Recognition of a Parcubacteria rhodanese domain by a helical minibinder

A surface crowded with carboxylates is well served by water, and a binder must compensate for any water it displaces. The site considered here, on a rhodanese domain-containing protein from the Parcubacteria group, poses this problem, with acidic side chains lying among aromatic rings, a leucine and a few basic groups. Every structure and binding effect below is a computed prediction, not a measurement.

Target sequence: MNSRQAYLQLRTHLLDCNMMEVTPQRLKEEVEKGTSMSIVDLQDAHEYEHSHIPGAVNIEFEKFEVEYTDILRDKDQTIVLYGEYDELGKGSESASTLEAAGYTKVGRVVGGLMGWKEAGYPTDGGRES

Starting binder, 64 residues: SEKVRRLYAQLRRLEMEIKFLKIKIKREEASEGSEASKEFLQYYKEKLKRLKKQLKRVEKELAQ

Predicted structure:
């Protein structure tokens, strides 16, 4: 299995309905403007505590189907989701779950946490203090 | 079928995640045994066991 083939299948045609694709640069701009949104980190809690996008709240991917209704109560709020590696599809899959449940402004962070770090932006977590 | 296609997608995700995790384990093993490295290594090894169990479950479903 070559990475070029897997990447093309997942990246370009996985998300095309109302799902936003938010680059790290755009996300940084929106956060700096004070835009009202929920940034959802889908990592295991231990990984989230170590490193995450500033302002993100954690809903572990394995528990997402059970927990999202209690945490993301405003279906018209802007919500962007990400996992550590965008290639794993956790952001897009969770966004699709929300879309199917009637959430209207849902998207994913392109590149996930790794894309954020590759863009050179700081993270929050246990090593920040 | 839809079910089979979903299972293959899940299989691919698990295989990729296991690959990334093995790389992380190698890096932590090379980091000279700091206190933080020991905690991460234990966590990653436990996660690896869980992911391998999930992979076996998906493989069994595909064999049916």
């Amino acid at each position: 299995m070559n990475s070029r083939q897997a990447y093309l299948q997942l990246r370009t045609h996985l998300l095309d309905c109302n799902m936003m694709e938010v680059t790290p640069q755009r996300l940084k701009e929106e956060v700096e403007k004070g835009t009202s949104m929920s940034i959802v980190d889908l990592q295991d809690a231990h990984e989230y505590e170590h490193s995450h996008i500033p302002g993100a709240v954690n809903i572990e991917f394995e528990k997402f189907e059970v927990e999202y209704t209690d945490i993301l109560r405003d279906k018209d709020q802007t919500i962007v989701l990400y996992g550590e590696y965008d290639e794993l599809g956790k952001g897009s899959e969770s966004a699709s779950t929300l879309e199917a449940a009637g959430y209207t402004k849902v998207g994913r962070v392109v590149g996930g946490l790794m894309g954020w770090k590759e863009a050179g932006y700081p993270t929050d977590g246990g090593r920040e203090s | 079928s839809e079910k089979v296609r979903r299972l293959y997608a899940q299989l691919r995700r698990l295989e990729m995640e296991i690959k990334f995790l093995k790389i992380k384990i190698k890096r932590e093993e090379a980091s000279e045994g700091s206190e933080a490295s020991k905690e991460f290594l234990q966590y990653y090894k436990e996660k690896l066991k869980r992911l391998k169990k999930q992979l076996k479950r998906v493989e069994k479903e595909l064999a049916q």

The binder presents two helices. Helix 1 lies along the target from E84 to E93 and reaches F61, while helix 2 faces target D44, H46, E47, H50 and E62. Each trial makes substitutions in the best binder so far, called the working design, and is compared with it.

Trial 1. Y43→R replaces a helix 2 tyrosine that hydrogen-bonds to target D44 and E47 and rests against H46 and E47. If the binder takes on this substitution, its predicted engagement is severely impaired. No reliable bound arrangement emerges. Although arginine complements the nearby acids in charge, it probably cannot reproduce the fit of a rigid ring bearing a hydroxyl.

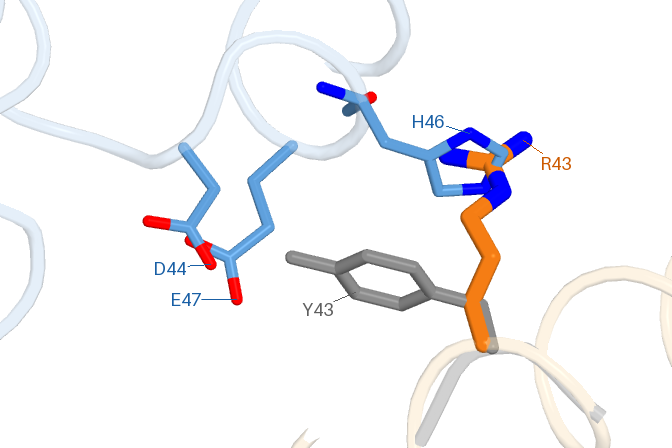
Y43→R laid onto the earlier pose near target D44, H46 and E47, with the old side chain gray, the new one orange and target residues blue. The close-ups each come from a single predicted structure, whose polar contacts are dashed; the description keeps to bonds found in a majority of the models.

Trial 2. F20→I changes a helix 1 residue that lies against target Y85 and L88. The thing to know about this substitution is that it strengthens the modelled interaction, and it is carried forward. Isoleucine keeps only the contact with Y85, suggesting that a compact, branched side chain fits here more comfortably than a broad ring.

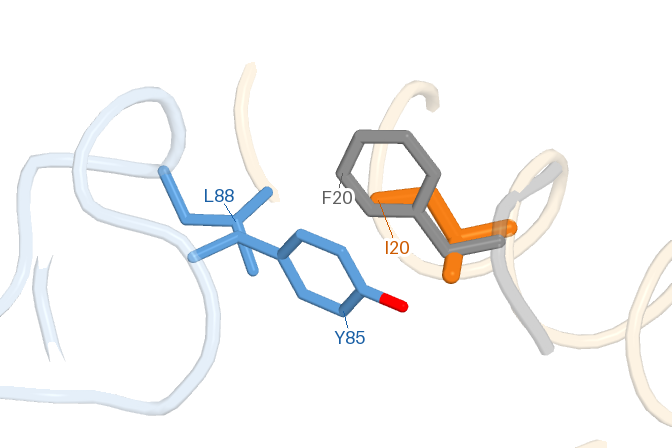
F20→I beside target Y85 and L88.

Trial 3. E17→D shortens a helix 1 glutamate that touches target L88 and forms a salt bridge with K90. Predicted binding, given this substitution, drops sharply, leaving no dependable pose. Since the charge is unchanged, the likely cause is lost reach, perhaps compounded by aspartate's lower tendency to form a helix.

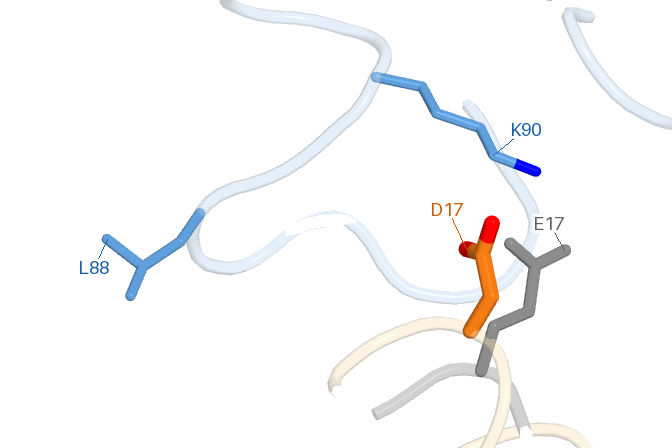
E17→D beside target L88 and K90.

Trial 4. R6→Y + E39→Q + R50→L alters two residues without steady target contacts, one on each helix, and the helix 2 arginine that pairs with target D44 and E62. The variant's computed binding falls far short of the working design's, and its placement is uncertain. Losing the R50 salt bridges is a plausible cause, though not an isolated one.

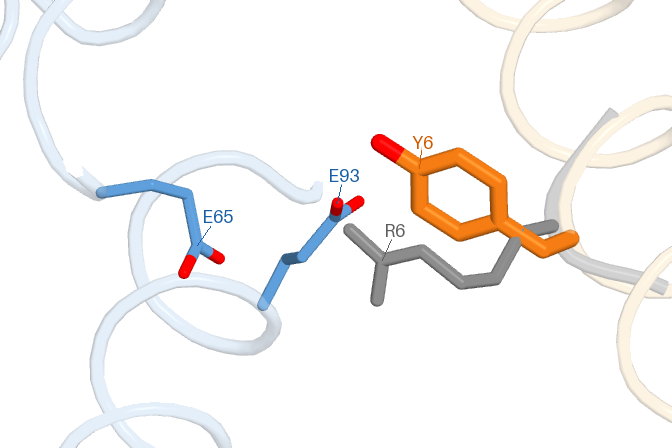
R6→Y laid onto the earlier pose, with target E65 and E93.

Trial 5. Y8→E + S34→D + E46→Q changes helix 1, the loop and helix 2, respectively, at positions with no lasting hold on the target. Prediction places the combination far below the working design. The new residues make no steady contacts either, so the contacts do not explain the loss.

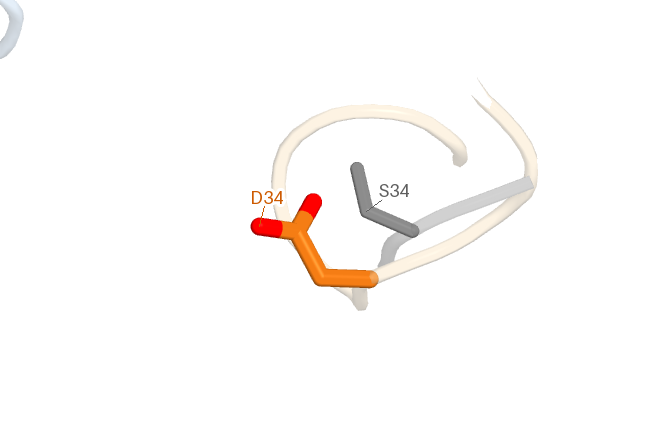
S34→D, with no target residue near enough to draw.

Trial 6. R6→Y + R13→N + E17→D falls entirely in helix 1. R6 has no regular partner, but R13 lies against target F61, L88 and K90, hydrogen-bonds to the L88 backbone and pairs with E93, while E17 meets target L88 and K90. With these substitutions, engagement is expected to be greatly impaired. No convincing complex results. E17→D is damaging by itself, so the cost of replacing R13 remains unknown.

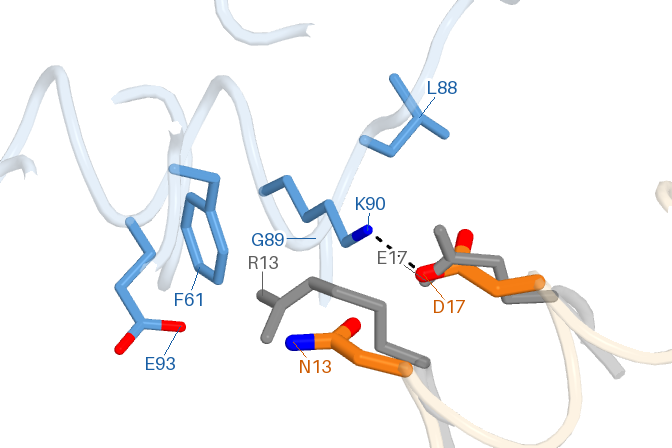
R13→N and E17→D with target F61, L88, G89, K90 and E93.

Trial 7. E17→Q neutralizes the glutamate that meets target L88 and K90 while preserving its length. This substitution weakens the predicted interaction. The binder shifts, bringing Q17 against target F61 and E62. Binder R12 now pairs with target E93, R13 exchanges its packing on target L88 and K90 for a salt bridge to E65, and M16 leaves target E87. Together with trial 3, this suggests that position 17 needs both charge and length.

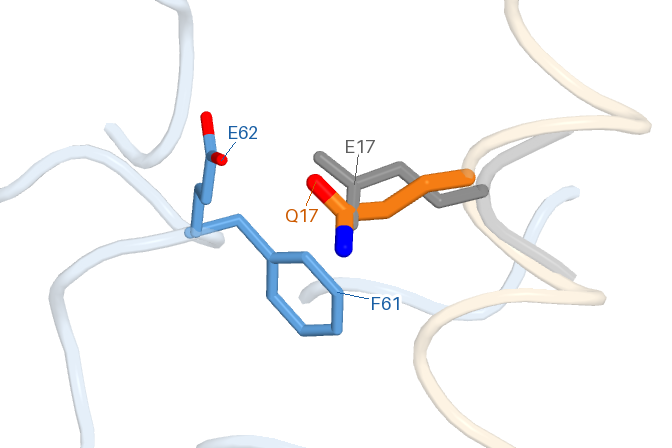
E17→Q near target F61 and E62, with the old binder laid onto the new pose.

Trial 8. E17→P + I20→G + Y43→A removes the side chains that meet target L88 and K90, target Y85, and target D44, H46 and E47, respectively. Modelled binding drops steeply, and the binder cannot be placed with confidence. Both helices give up contact residues, and proline and glycine may also destabilize helix 1.

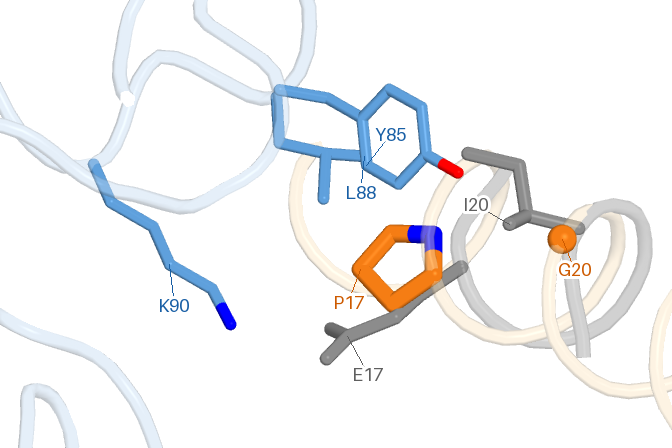
E17→P and I20→G laid onto the earlier pose, with target Y85, L88 and K90.

Trial 9. M16→Y + F40→P + Y43→L replaces a helix 1 methionine resting on target E87 and L88, a helix 2 phenylalanine on target H46 and H50, and the tyrosine bonded to target D44 and E47. The variant's predicted binding greatly underperforms the working design's, with no trustworthy pose. Proline may distort the helix and leucine lacks the hydroxyl, but the effects cannot be separated.

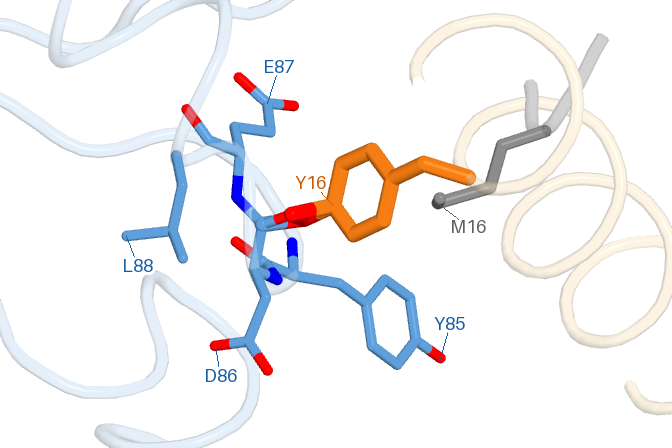
M16→Y beside target Y85, D86, E87 and L88.

Trial 10. K3→R + F40→W + Q54→M changes a helix 1 lysine clear of the target, the ring against target H46 and H50, and a helix 2 glutamine hydrogen-bonded to target E62. Modelling places the combination above the working design, and all three substitutions are kept. W40 retains both histidines and adds target E47, M54 lies against target E62, and R3 stays unengaged. The broader indole surface may help, although no trial isolates it.

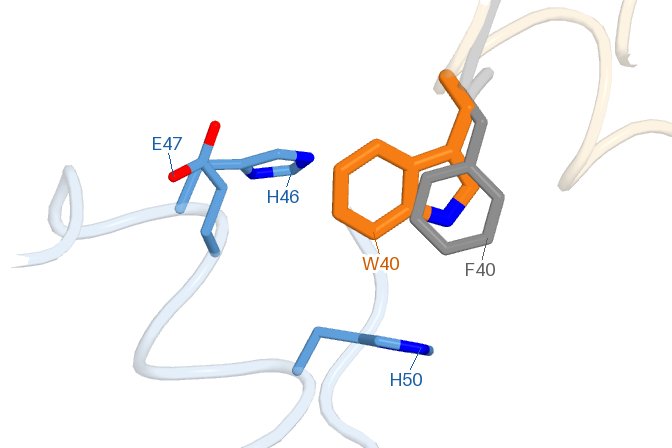
F40→W with target H46, E47 and H50.

Trial 11. R57→E reverses a helix 2 charge that has no steady target partner. If the binder takes on this substitution, its engagement is expected to be preserved, and the working design stands. E57 also finds no partner, probably lying too far from the site to matter.

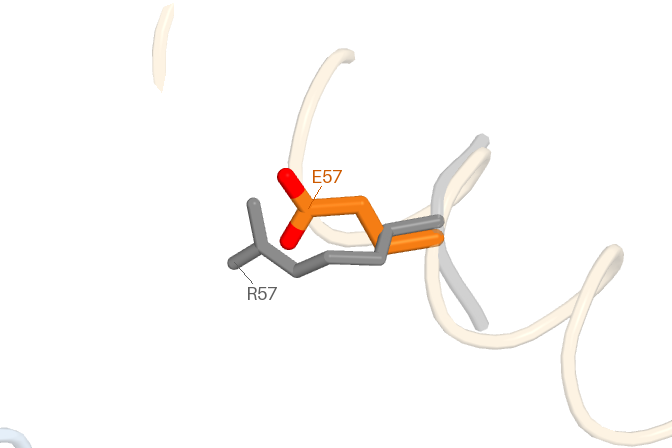
R57→E, with no target residue within drawing range.

Trial 12. A9→R + M16→L + A36→E replaces an unengaged helix 1 alanine, the methionine on target E87 and L88, and a helix 2 alanine that grazes target E128. The point to note is that this set strengthens the computed interaction, so it enters the working design. R9 brushes target E93, L16 keeps the methionine's partners, and E36 rests against target R127. Both new charges lie near opposite ones, and leucine has less flexibility to lose than methionine; any of these may contribute.

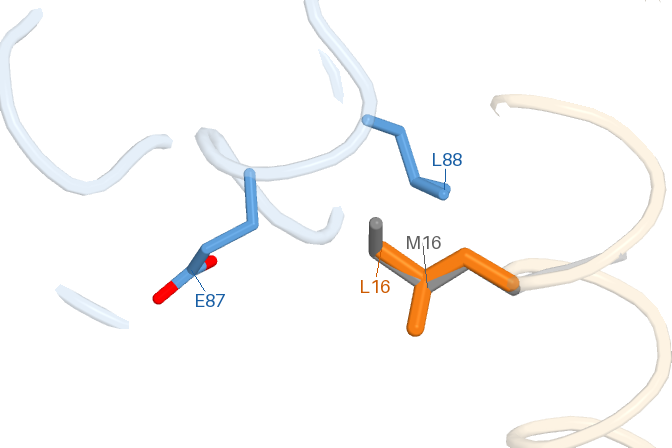
M16→L beside target E87 and L88.

Trial 13. Y44→F removes the hydroxyl from a helix 2 tyrosine with no persistent target contact. Predicted binding, given this substitution, stays about level, and the tyrosine is retained. F44 likewise stays off the target, so the hydroxyl appears unimportant for recognition.

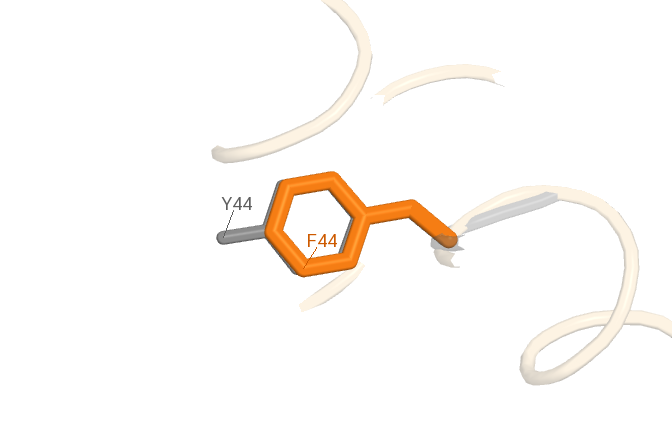
Y44→F, with no target residue close enough to show.

Trial 14. Q10→K + L11→R + L41→A changes two helix 1 positions and one in helix 2, none in steady contact with the target. The variant's modelled binding parallels that of the working design, which remains in place. The new side chains gain no partners, while R13 loses its hydrogen bond to the target L88 backbone and M54 leaves target E62. Those contacts may be dispensable, or the added positive charge may offset their loss.

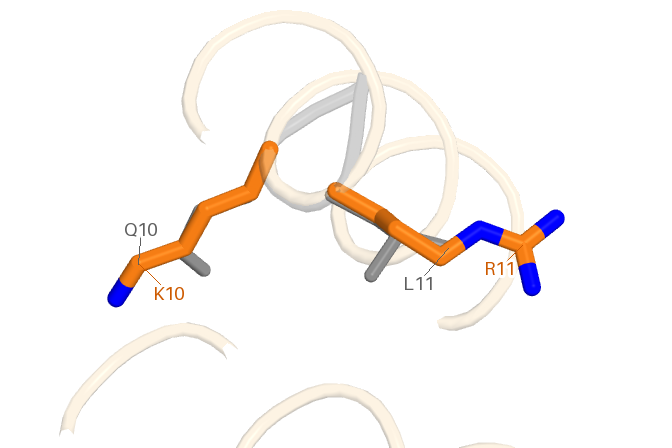
Q10→K and L11→R, with no target residue near enough to draw.

Trial 15. E17→G + K24→L + K47→Q removes the glutamate at target L88 and K90, a helix 1 lysine that pairs with target E84 and touches Y85, and a helix 2 lysine that bridges target D44 and E47. Prediction places the variant far below the working design, with no well-defined complex. Removing salt bridges from both helices is the probable reason.

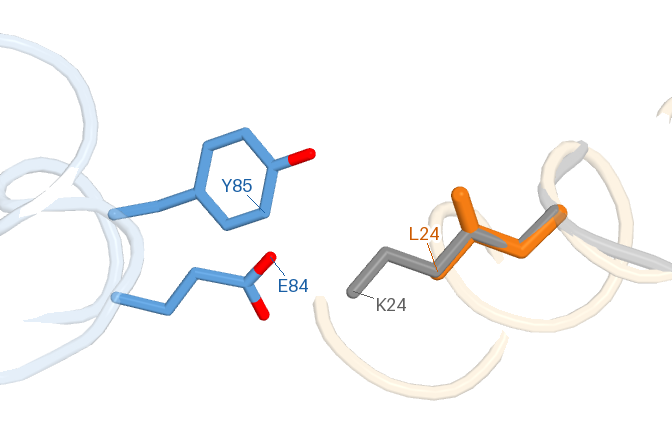
K24→L laid onto the earlier pose, with target E84 and Y85.

Trial 16. L16→A + E39→K + M54→W changes the leucine on target E87 and L88, a glutamate that skims target H46, and the methionine on target E62. With these substitutions, predicted engagement is impaired. A16 scarcely reaches target L88, K39 and W54 hold no steady contact, and K24 no longer lies against target Y85. Thinner packing may explain the decline, though no single substitution can be blamed.

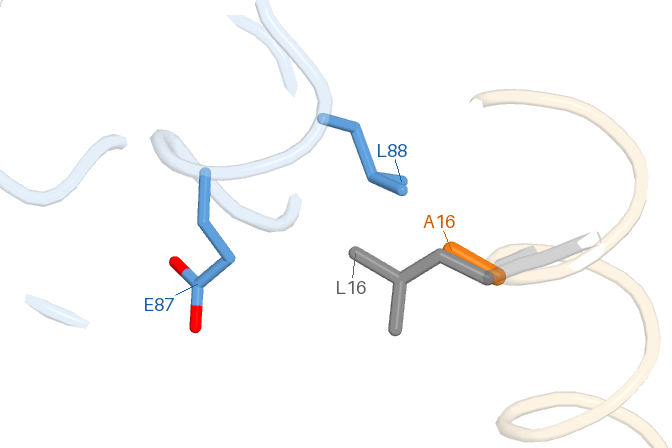
L16→A beside target E87 and L88.

Trial 17. R57→E returns in the updated working design, where the arginine still lacks a target partner. The substitution leaves the predicted interaction essentially alone and is not adopted. E57 again makes no steady contact, consistent with a position indifferent to the sign of its charge.

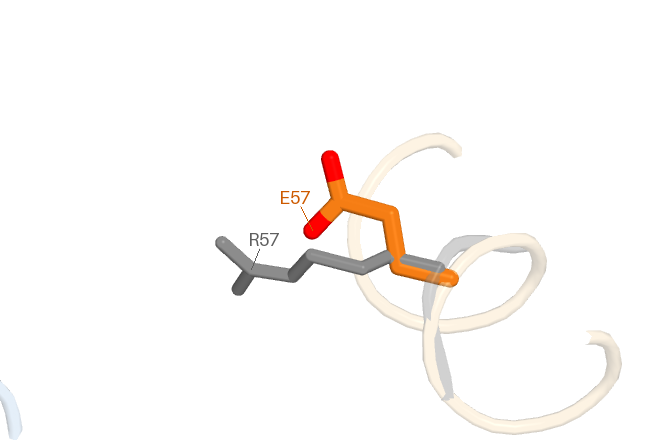
R57→E, with no target residue close enough to show.

Trial 18. R27→Y replaces a helix 1 arginine that has no regular contact with the target. Computed binding stays roughly level, and the arginine is kept. The tyrosine gains no contact, presumably because the target is beyond its reach.

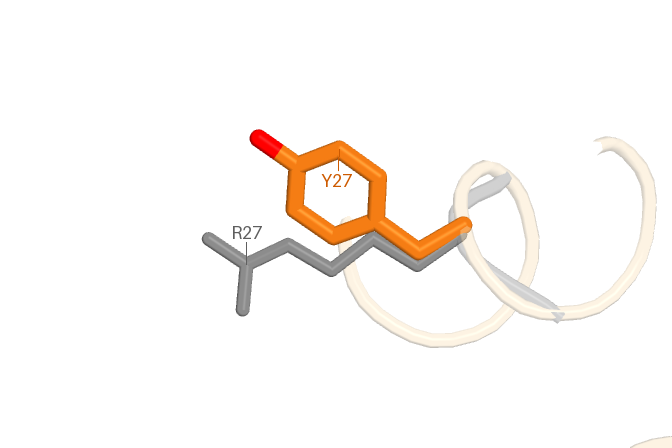
R27→Y, with the old binder laid onto the new pose and no target residue within drawing range.

Trial 19. E17→D + K47→V + R50→L shortens the partner of target L88 and K90, and removes the helix 2 charges paired with target D44, E47 and E62. The variant's expected binding falls far behind the working design's, and no reliable pose is found. Nonpolar groups should suit these acids poorly, but E17→D alone could account for the result.

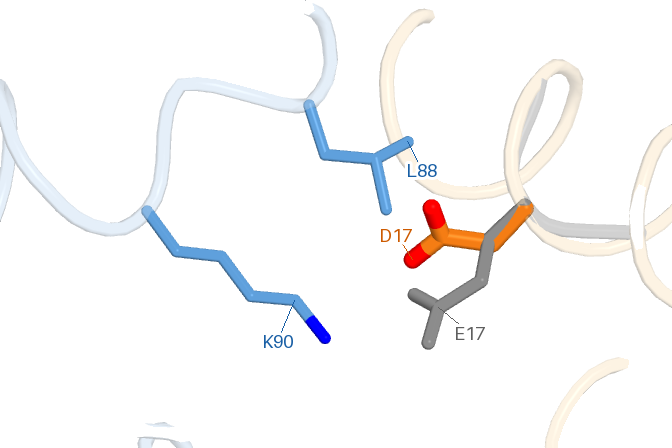
E17→D laid onto the earlier pose, with target L88 and K90.

The best design overall comes from trial 12 and carries K3→R + A9→R + M16→L + F20→I + A36→E + F40→W + Q54→M. Its predicted binding is far better than the starting binder's, and its interface is modelled with confidence.

Final sequence: SERVRRLYRQLRRLELEIKILKIKIKREEASEGSEESKEWLQYYKEKLKRLKKMLKRVEKELAQ

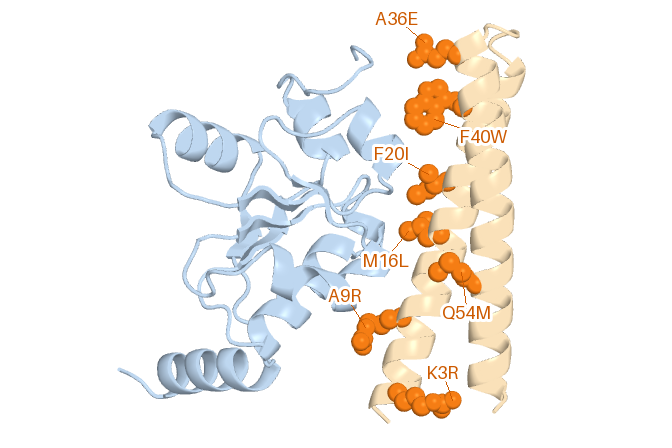
The final complex, with the target pale blue, the binder pale orange and side chains that differ from the start as orange spheres.

On helix 1, the predictions favor medium-sized aliphatic side chains among charged ones: L16 against target E87 and L88, and I20 against target Y85. Position 17 calls for glutamate, which appears to supply both the reach and the charge for target K90. The long, basic R13 and K24 pair with target E93 and E84, although neither is tested alone.

On helix 2, they favor tyrosine at 43, bonded to target D44 and E47, and a large aromatic at 40 against target H46 and H50. Basic residues at 47 and 50 complement the target's acids, while E36 meets target R127 and M54 meets target E62. Apart from Y43, these preferences rest on combined substitutions.

The predictions argue against shortening or neutralizing E17, exchanging Y43 for arginine and, less directly, stripping salt bridges, thinning the packing or putting proline in either helix. Binder positions 27, 44 and 57 tolerate the substitutions tried, but a lack of target contact does not guarantee that a change is harmless.